Client: The target is the ribosomal subunit interface protein from Actinomycetota.

Target sequence: MEVRVHARHVAVPPELRAMAEQKLEAIARLLPPDATADVEFSEERNPRIAASHIAEITIIVRGKVIRARAAESEFRDAMIHAVRNVRQEASDLHHRRRAHPHRGLKTA

Starting binder: MSEELRELERIDDELIEELKARHARIGSRRAQRRYIRFLRRMEDRAQRRGDERMAYVYGKTVKEILISQ

Backbone model:
């Protein structure tokens, strides 16, 4: 999976870029090999908003878009939250492809 | 002061829309794919030069094209 990291008029430290790439590569096994991922870091400009650090993740697979956005007081936290959400969606997609019927409880 | 950042953001957004419109005017899928590869090369070059703004512009352009397909 190709992973790209962008920043909209904000500084993103190299270690944060590396962490985003690493976490998204860990998700790649839940996705078709042609999936692409984009991480966008931006900042809320209103100084009254404490959760000013924004991370948005977009994963594009054939015919489907998986997106999550988080805003926190630090980019690391925003990125972690957004990754958790897209991981959940990727996991759901993966399980639908492998459809495993649930059996009812045996007790009664 | 934050008005300057808003103006820069508007300029970036206009540039993104122009690049998307150029892609849309290309009459063949092969040439469109070649244009996307060109935008990716420009993004990579901008990243290597530390030009975060242009890396964002090219990368956002490609992302929006791919979402629309």
């Amino acid at each position: 999976m190709e992973v790209r990291v962008h920043a909209r008029h904000v500084a993103v430290p190299p270690e944060l870029r590396a962490m985003a790439e690493q976490k998204l590569e860990a998700i790649a096994r839940l996705l078709p090999p042609d999936a692409t991922a984009d991480v966008e870091f931006s900042e809320e400009r209103n100084p009254r908003i404490a959760a000013s650090h924004i991370a948005e993740i977009t994963i594009i697979v054939r015919g489907k878009v998986i997106r999550a956005r988080a805003a926190e007081s630090e980019f690391r936290d925003a990125m972690i939250h957004a990754v958790r959400n897209v991981r959940q969606e990727a996991s759901d997609l993966h399980h639908r492809r492998r459809a495993h019927p649930h059996r009812g409880l045996k007790t009664a | 002061m934050s008005e300057e950042l808003r103006e820069l953001e508007r300029i970036d957004d206009e540039l993104i829309e122009e690049l998307k419109a150029r892609h849309a005017r290309i009459g063949s899928r092969r040439a469109q794919r070649r244009y996307i590869r060109f935008l990716r090369r420009m993004e990579d070059r901008a990243q290597r030069r530390g030009d975060e703004r242009m890396a964002y512009v090219y990368g956002k352009t490609v992302k929006e094209i791919l979402i629309s397909q």

Consultant: Every structure and outcome here is computed, with each verdict resting on the score of a predicted interface and not on a measurement.

Client: The first round makes L66F in the binder's third helix. What happens?

Consultant: It scores below the starting design, which remains the template, the design each new mutation is made on. Leu66 only grazes target Ile60, and Phe66 rests against it. Elsewhere, salt bridges shift, and binder Lys63 loses the one to target Asp38. That rearrangement may outweigh the extra packing.

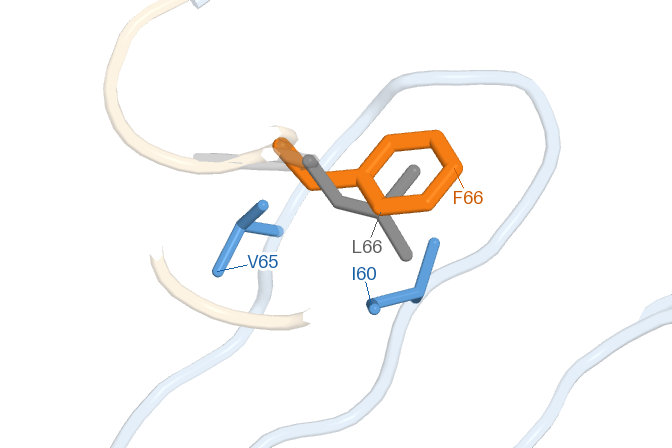
L66F near target Ile60 and Val65, with the old binder laid onto the new pose, the old side chain gray, the new one orange and target residues blue. Only one of the repeated predictions is pictured each time, with dashes for its possible hydrogen bonds; the text follows the consensus of the predictions, so the two can differ.

Client: What about E9G in the first helix with Q47N in the second?

Consultant: The pair is predicted to weaken binding. Glu9 has a backbone hydrogen bond and packing with target Arg8, plus a salt bridge to target Arg45, and Gly9 keeps none of these. The shorter Asn47 loses Gln47's hydrogen bond to the backbone of target Val5. Either mutation could be responsible.

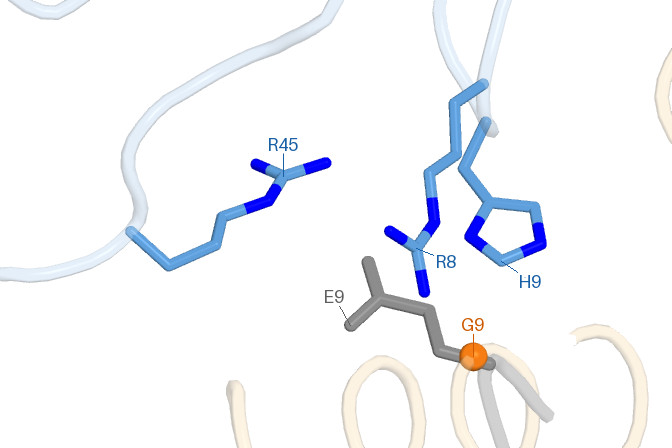
E9G beside target Arg8, His9 and Arg45.

Client: And Y56F, in the third helix?

Consultant: It is superior by the score and becomes the template. Both rings lie against target Arg8 and Glu40, so the contacts don't explain the gain. The tyrosine hydroxyl appears dispensable.

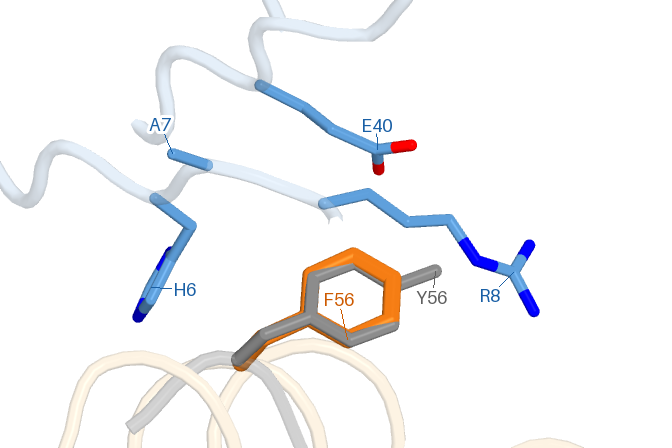
Y56F among target His6, Ala7, Arg8 and Glu40.

Client: How does K63L fare, further along that helix?

Consultant: It scores below the template. Leu63 still touches target Asp38 and Thr58, but cannot form Lys63's salt bridges to target Asp38 and Glu40. A positive charge seems worth having at this acidic patch, even with target Arg67 nearby.

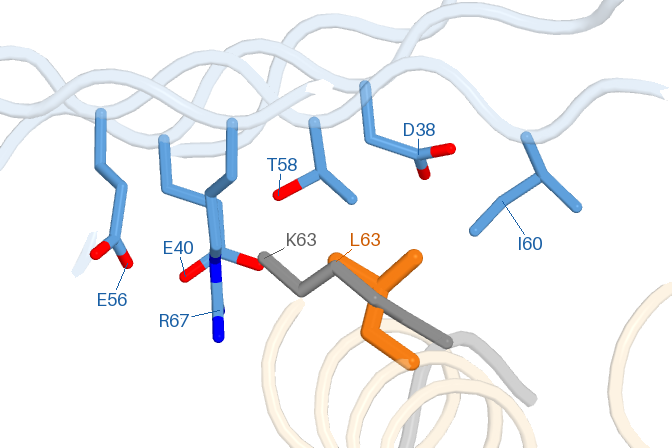
K63L with target Asp38, Glu40, Thr58 and Arg67.

Client: Next come L8Q in the first helix and L66R in the third.

Consultant: Together they score about level with the template, which stays as it is. Gln8 lies against target His9 as Leu8 does. Arg66 keeps the contact with target Ile60 and adds packing and a hydrogen bond to target Thr36, with no evident net benefit.

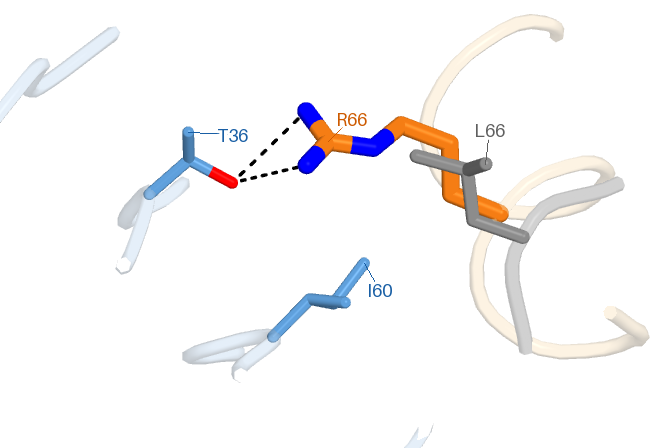
L66R beside target Thr36 and Ile60.

Client: What does R40D, in the second helix, do alongside F56W?

Consultant: That design is far inferior by the score. Asp40 replaces a like-charge encounter with target Arg4 by a salt bridge, and Trp56 extends the ring's contacts to target His6 and Ala7. Both look attractive locally, but binder Asp12 loses its hydrogen bond to target His9, and binder Glu43 its packing against target Arg4. The bulkier ring may disturb the fit, though the two mutations cannot be separated.

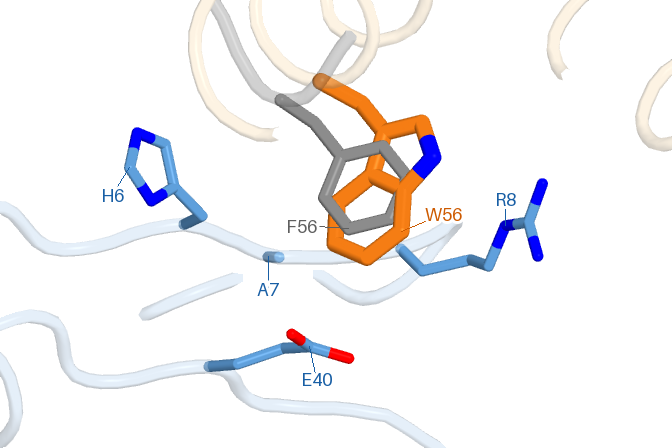
F56W among target His6, Ala7, Arg8 and Glu40.

Client: What comes of E9L with K63S?

Consultant: They are predicted to weaken binding greatly. The binder can't be placed reliably on the target, so its new contacts are unknown. Plausibly it misses the salt bridges from Glu9 to target Arg45 and from Lys63 to target Asp38 and Glu40, which neither replacement can make.

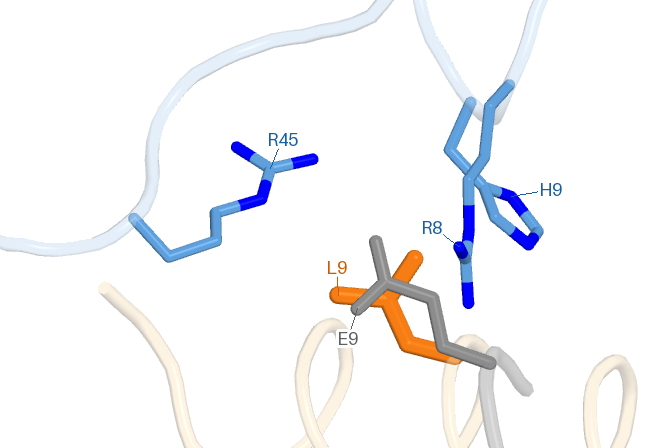
E9L with target Arg8, His9 and Arg45.

Client: And D13A alone, in the first helix?

Consultant: It scores far below the template. Asp13 forms a salt bridge with target Arg8, whereas Ala13 has no lasting contact. The backbone hydrogen bond between binder Glu9 and that arginine also goes, suggesting that Asp13 helps hold this stretch of the interface together.

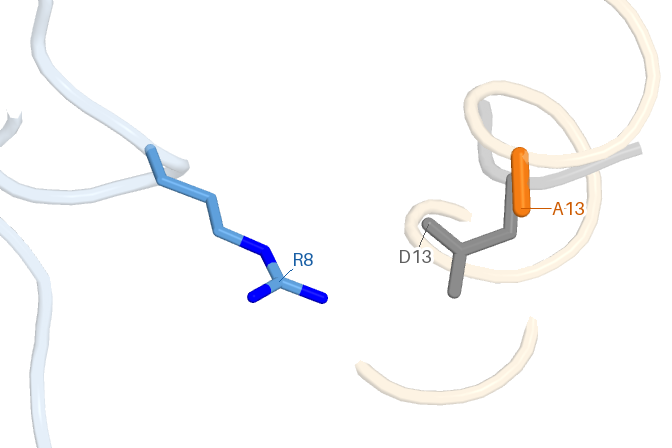
D13A beside target Arg8.

Client: The next round pairs E9R with I67M, near the end of the third helix.

Consultant: The result is inferior by the score. Arg9 keeps the backbone hydrogen bond, but gives up the salt bridge and brings positive charge close to target Arg8 and Arg45. Met67 adds target Ile60 and Arg67 to Ile67's contacts with target Thr58 and Val65. Repulsion at Arg9 is a reasonable suspect, although neither mutation is tested alone.

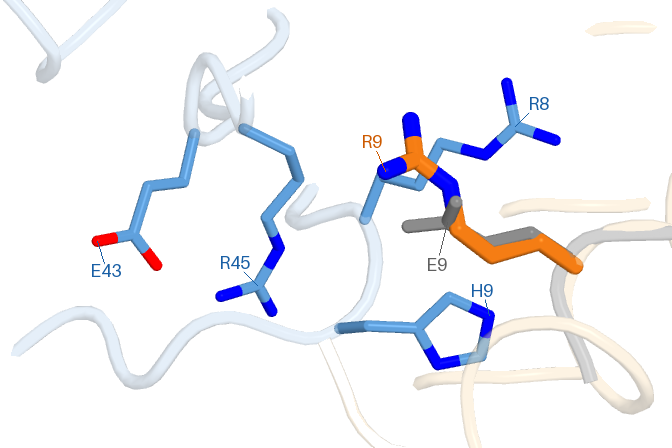
E9R near target Arg8, His9 and Arg45.

Client: What about L8Y?

Consultant: Predicted binding is essentially unchanged, and the template keeps Leu8. Leucine rests on target His9 while tyrosine only brushes it, so this contact seems to count for little.

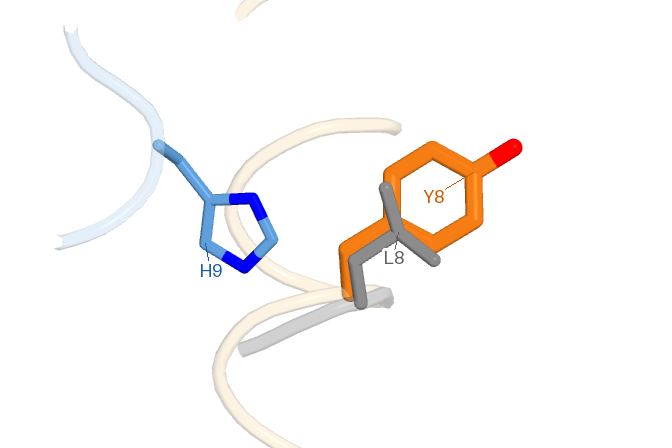
L8Y beside target His9.

Client: How about D44E in the second helix, together with K63A?

Consultant: This pair falls far below the template in score. Asp44 has a salt bridge to target Arg4, and Lys63 bridges to target Asp38 and Glu40, but the mutant gives no trustworthy arrangement to compare. Alanine removes the charge and most of the side chain, a likely cost, and the longer Glu44 may contribute too.

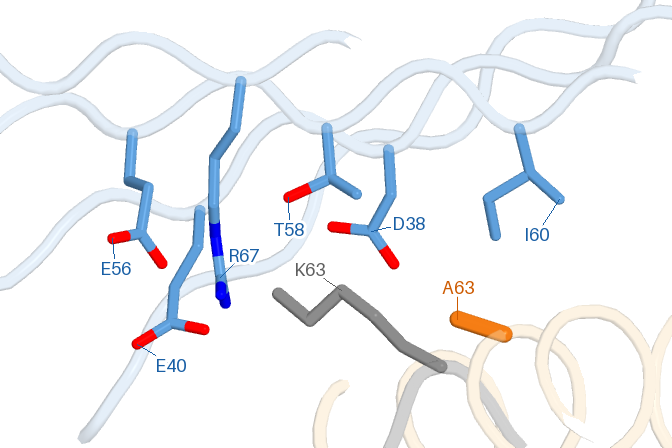
K63A with target Asp38, Glu40, Thr58 and Arg67.

Client: And K63Y by itself?

Consultant: A large weakening of binding is predicted. Like leucine, tyrosine keeps the packing against target Asp38 and Thr58 and forfeits the salt bridges. That again points to the charge, though the contacts don't show why tyrosine costs more.

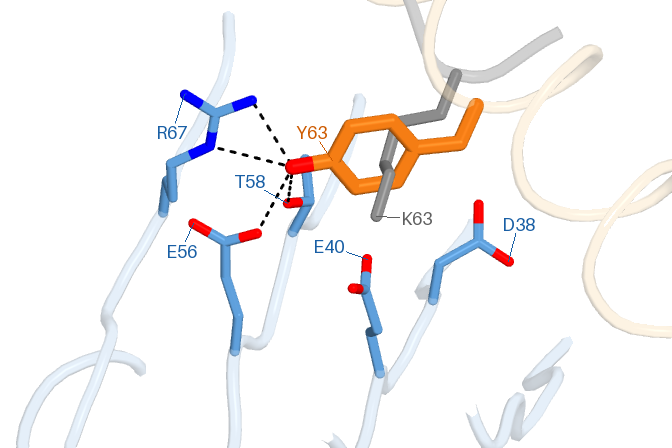
K63Y near target Asp38, Glu40, Thr58 and Arg67.

Client: What does E43S do in the second helix?

Consultant: It is inferior to the template by the score. Ser43 preserves the hydrogen bond to target His6 but loses Glu43's salt bridge and packing with target Arg4. Removing a negative charge near that arginine may be the cost.

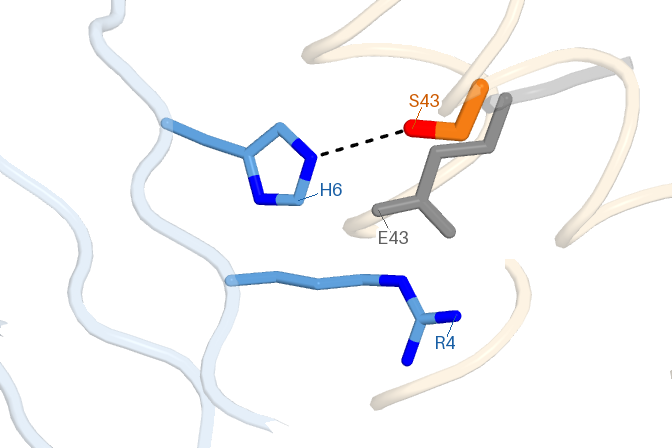
E43S beside target Arg4 and His6.

Client: Back in the first helix, what about D12N?

Consultant: It scores far below the template. Asn12 is nearly the same size as Asp12, but is neutral and loses the hydrogen bond to target His9. Binder Glu9 also loses its backbone hydrogen bond and packing with target Arg8. The carboxylate probably helps seat this helix.

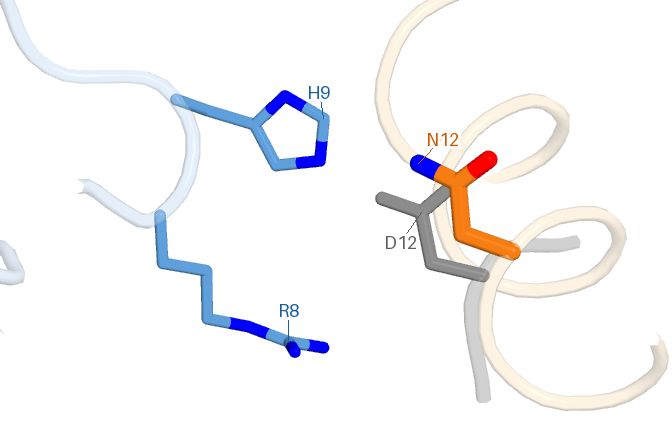
D12N beside target Arg8 and His9.

Client: How does E43D compare with the template?

Consultant: It is predicted to strengthen binding, and joins Y56F in the template. Asp43 keeps the hydrogen bond to target His6 and now packs against that residue, while binder Gln47 gains a hydrogen bond to target Arg17. Glu43's salt bridge to target Arg4 disappears, as it does with serine, so that loss alone cannot explain the serine result. A short acid may fit His6 better while keeping a useful charge in the area.

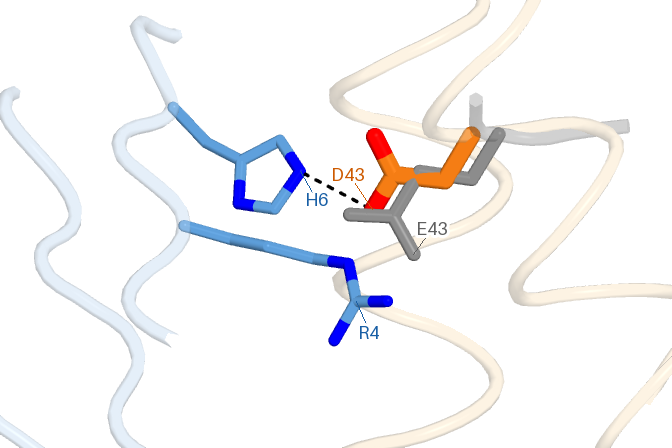
E43D beside target Arg4 and His6.

Client: What happens with R40K?

Consultant: The score is about the same, so Arg40 stays. Lys40 gives up a hydrogen bond to target Thr36 and gains a salt bridge to target Glu2, still lying against the like-charged target Arg4. Binder Asp43 also picks up a salt bridge to that arginine. The exchanges may roughly cancel.

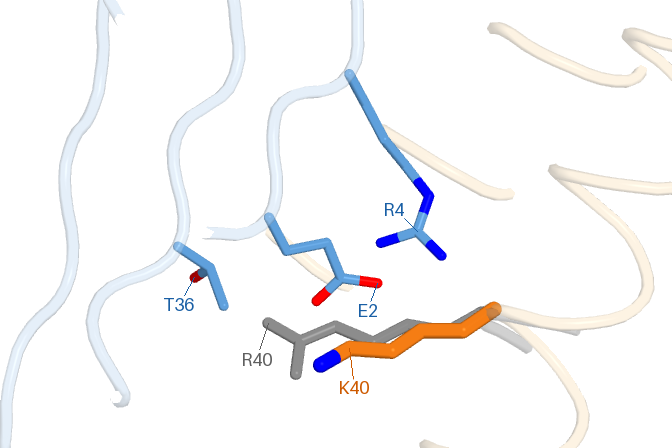
R40K among target Glu2, Arg4 and Thr36.

Client: And E9M combined with D12E?

Consultant: This design scores above the template and replaces it. Met9 loses the salt bridge to target Arg45, but retains the backbone hydrogen bond to target Arg8 and the packing against target Arg8 and His9. The longer Glu12 keeps its hydrogen bond to that histidine, packs against it and adds a salt bridge to target Arg8. Binder Leu8 also settles against the histidine. The extra reach of Glu12 could explain the gain, but the credit belongs to the pair.

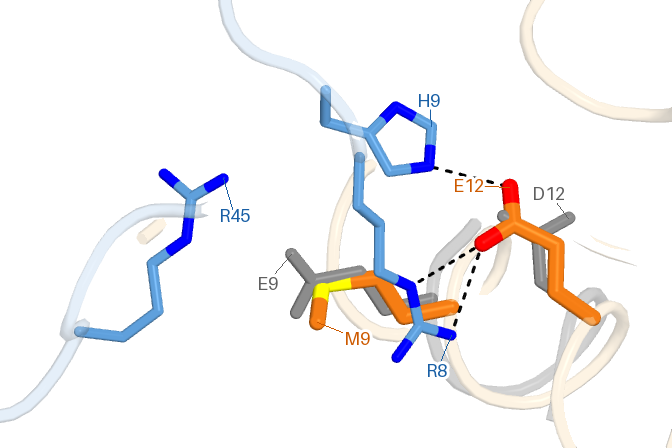
E9M and D12E with target Arg8, His9 and Arg45.

Client: Which design is best overall?

Consultant: The one carrying E9M, D12E, E43D and Y56F. It scores far above the start, and its interface is predicted with confidence.

Its sequence is: MSEELRELMRIEDELIEELKARHARIGSRRAQRRYIRFLRRMDDRAQRRGDERMAFVYGKTVKEILISQ

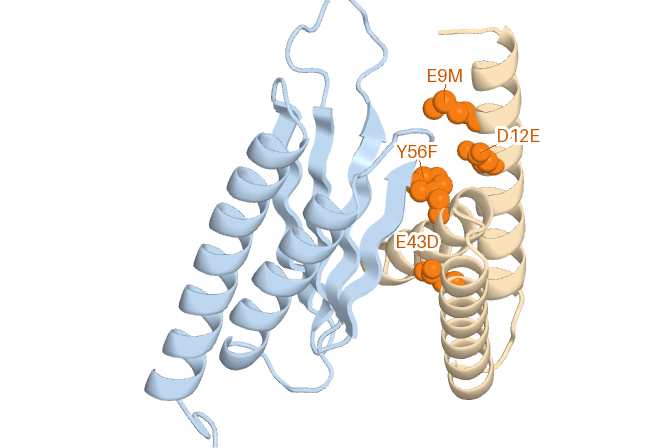
The whole final complex, with the target pale blue, the binder pale orange and side chains that differ from the start as orange spheres.

Client: So what does this target want from a binder?

Consultant: The predictions favor acids at binder positions 12 and 13, facing target Arg8 and His9. Position 9 keeps a backbone hydrogen bond there and need not be acidic, since methionine serves alongside Glu12. Position 8 appears tolerant.

On the binder's second helix, they favor a short acid at 43 against target His6. The best design also retains Asp44 pairing with target Arg4 and Gln47 bonding to the backbone of target Val5, though neither is tested alone. On the third helix, they favor phenylalanine at 56 against target Arg8 and Glu40, and lysine at 63 for target Asp38 and Glu40. Binder Leu66 and Ile67 supply hydrophobic packing around target Thr58, Ile60 and Val65.

The predictions argue against neutralizing binder positions 12, 13, 43 or 63, and against phenylalanine at 66. Glycine, leucine or arginine at 9, aspartate at 40 and tryptophan at 56 also warrant caution, though that evidence comes only from paired mutations. Overall, they favor well-placed complementary charges over added bulk.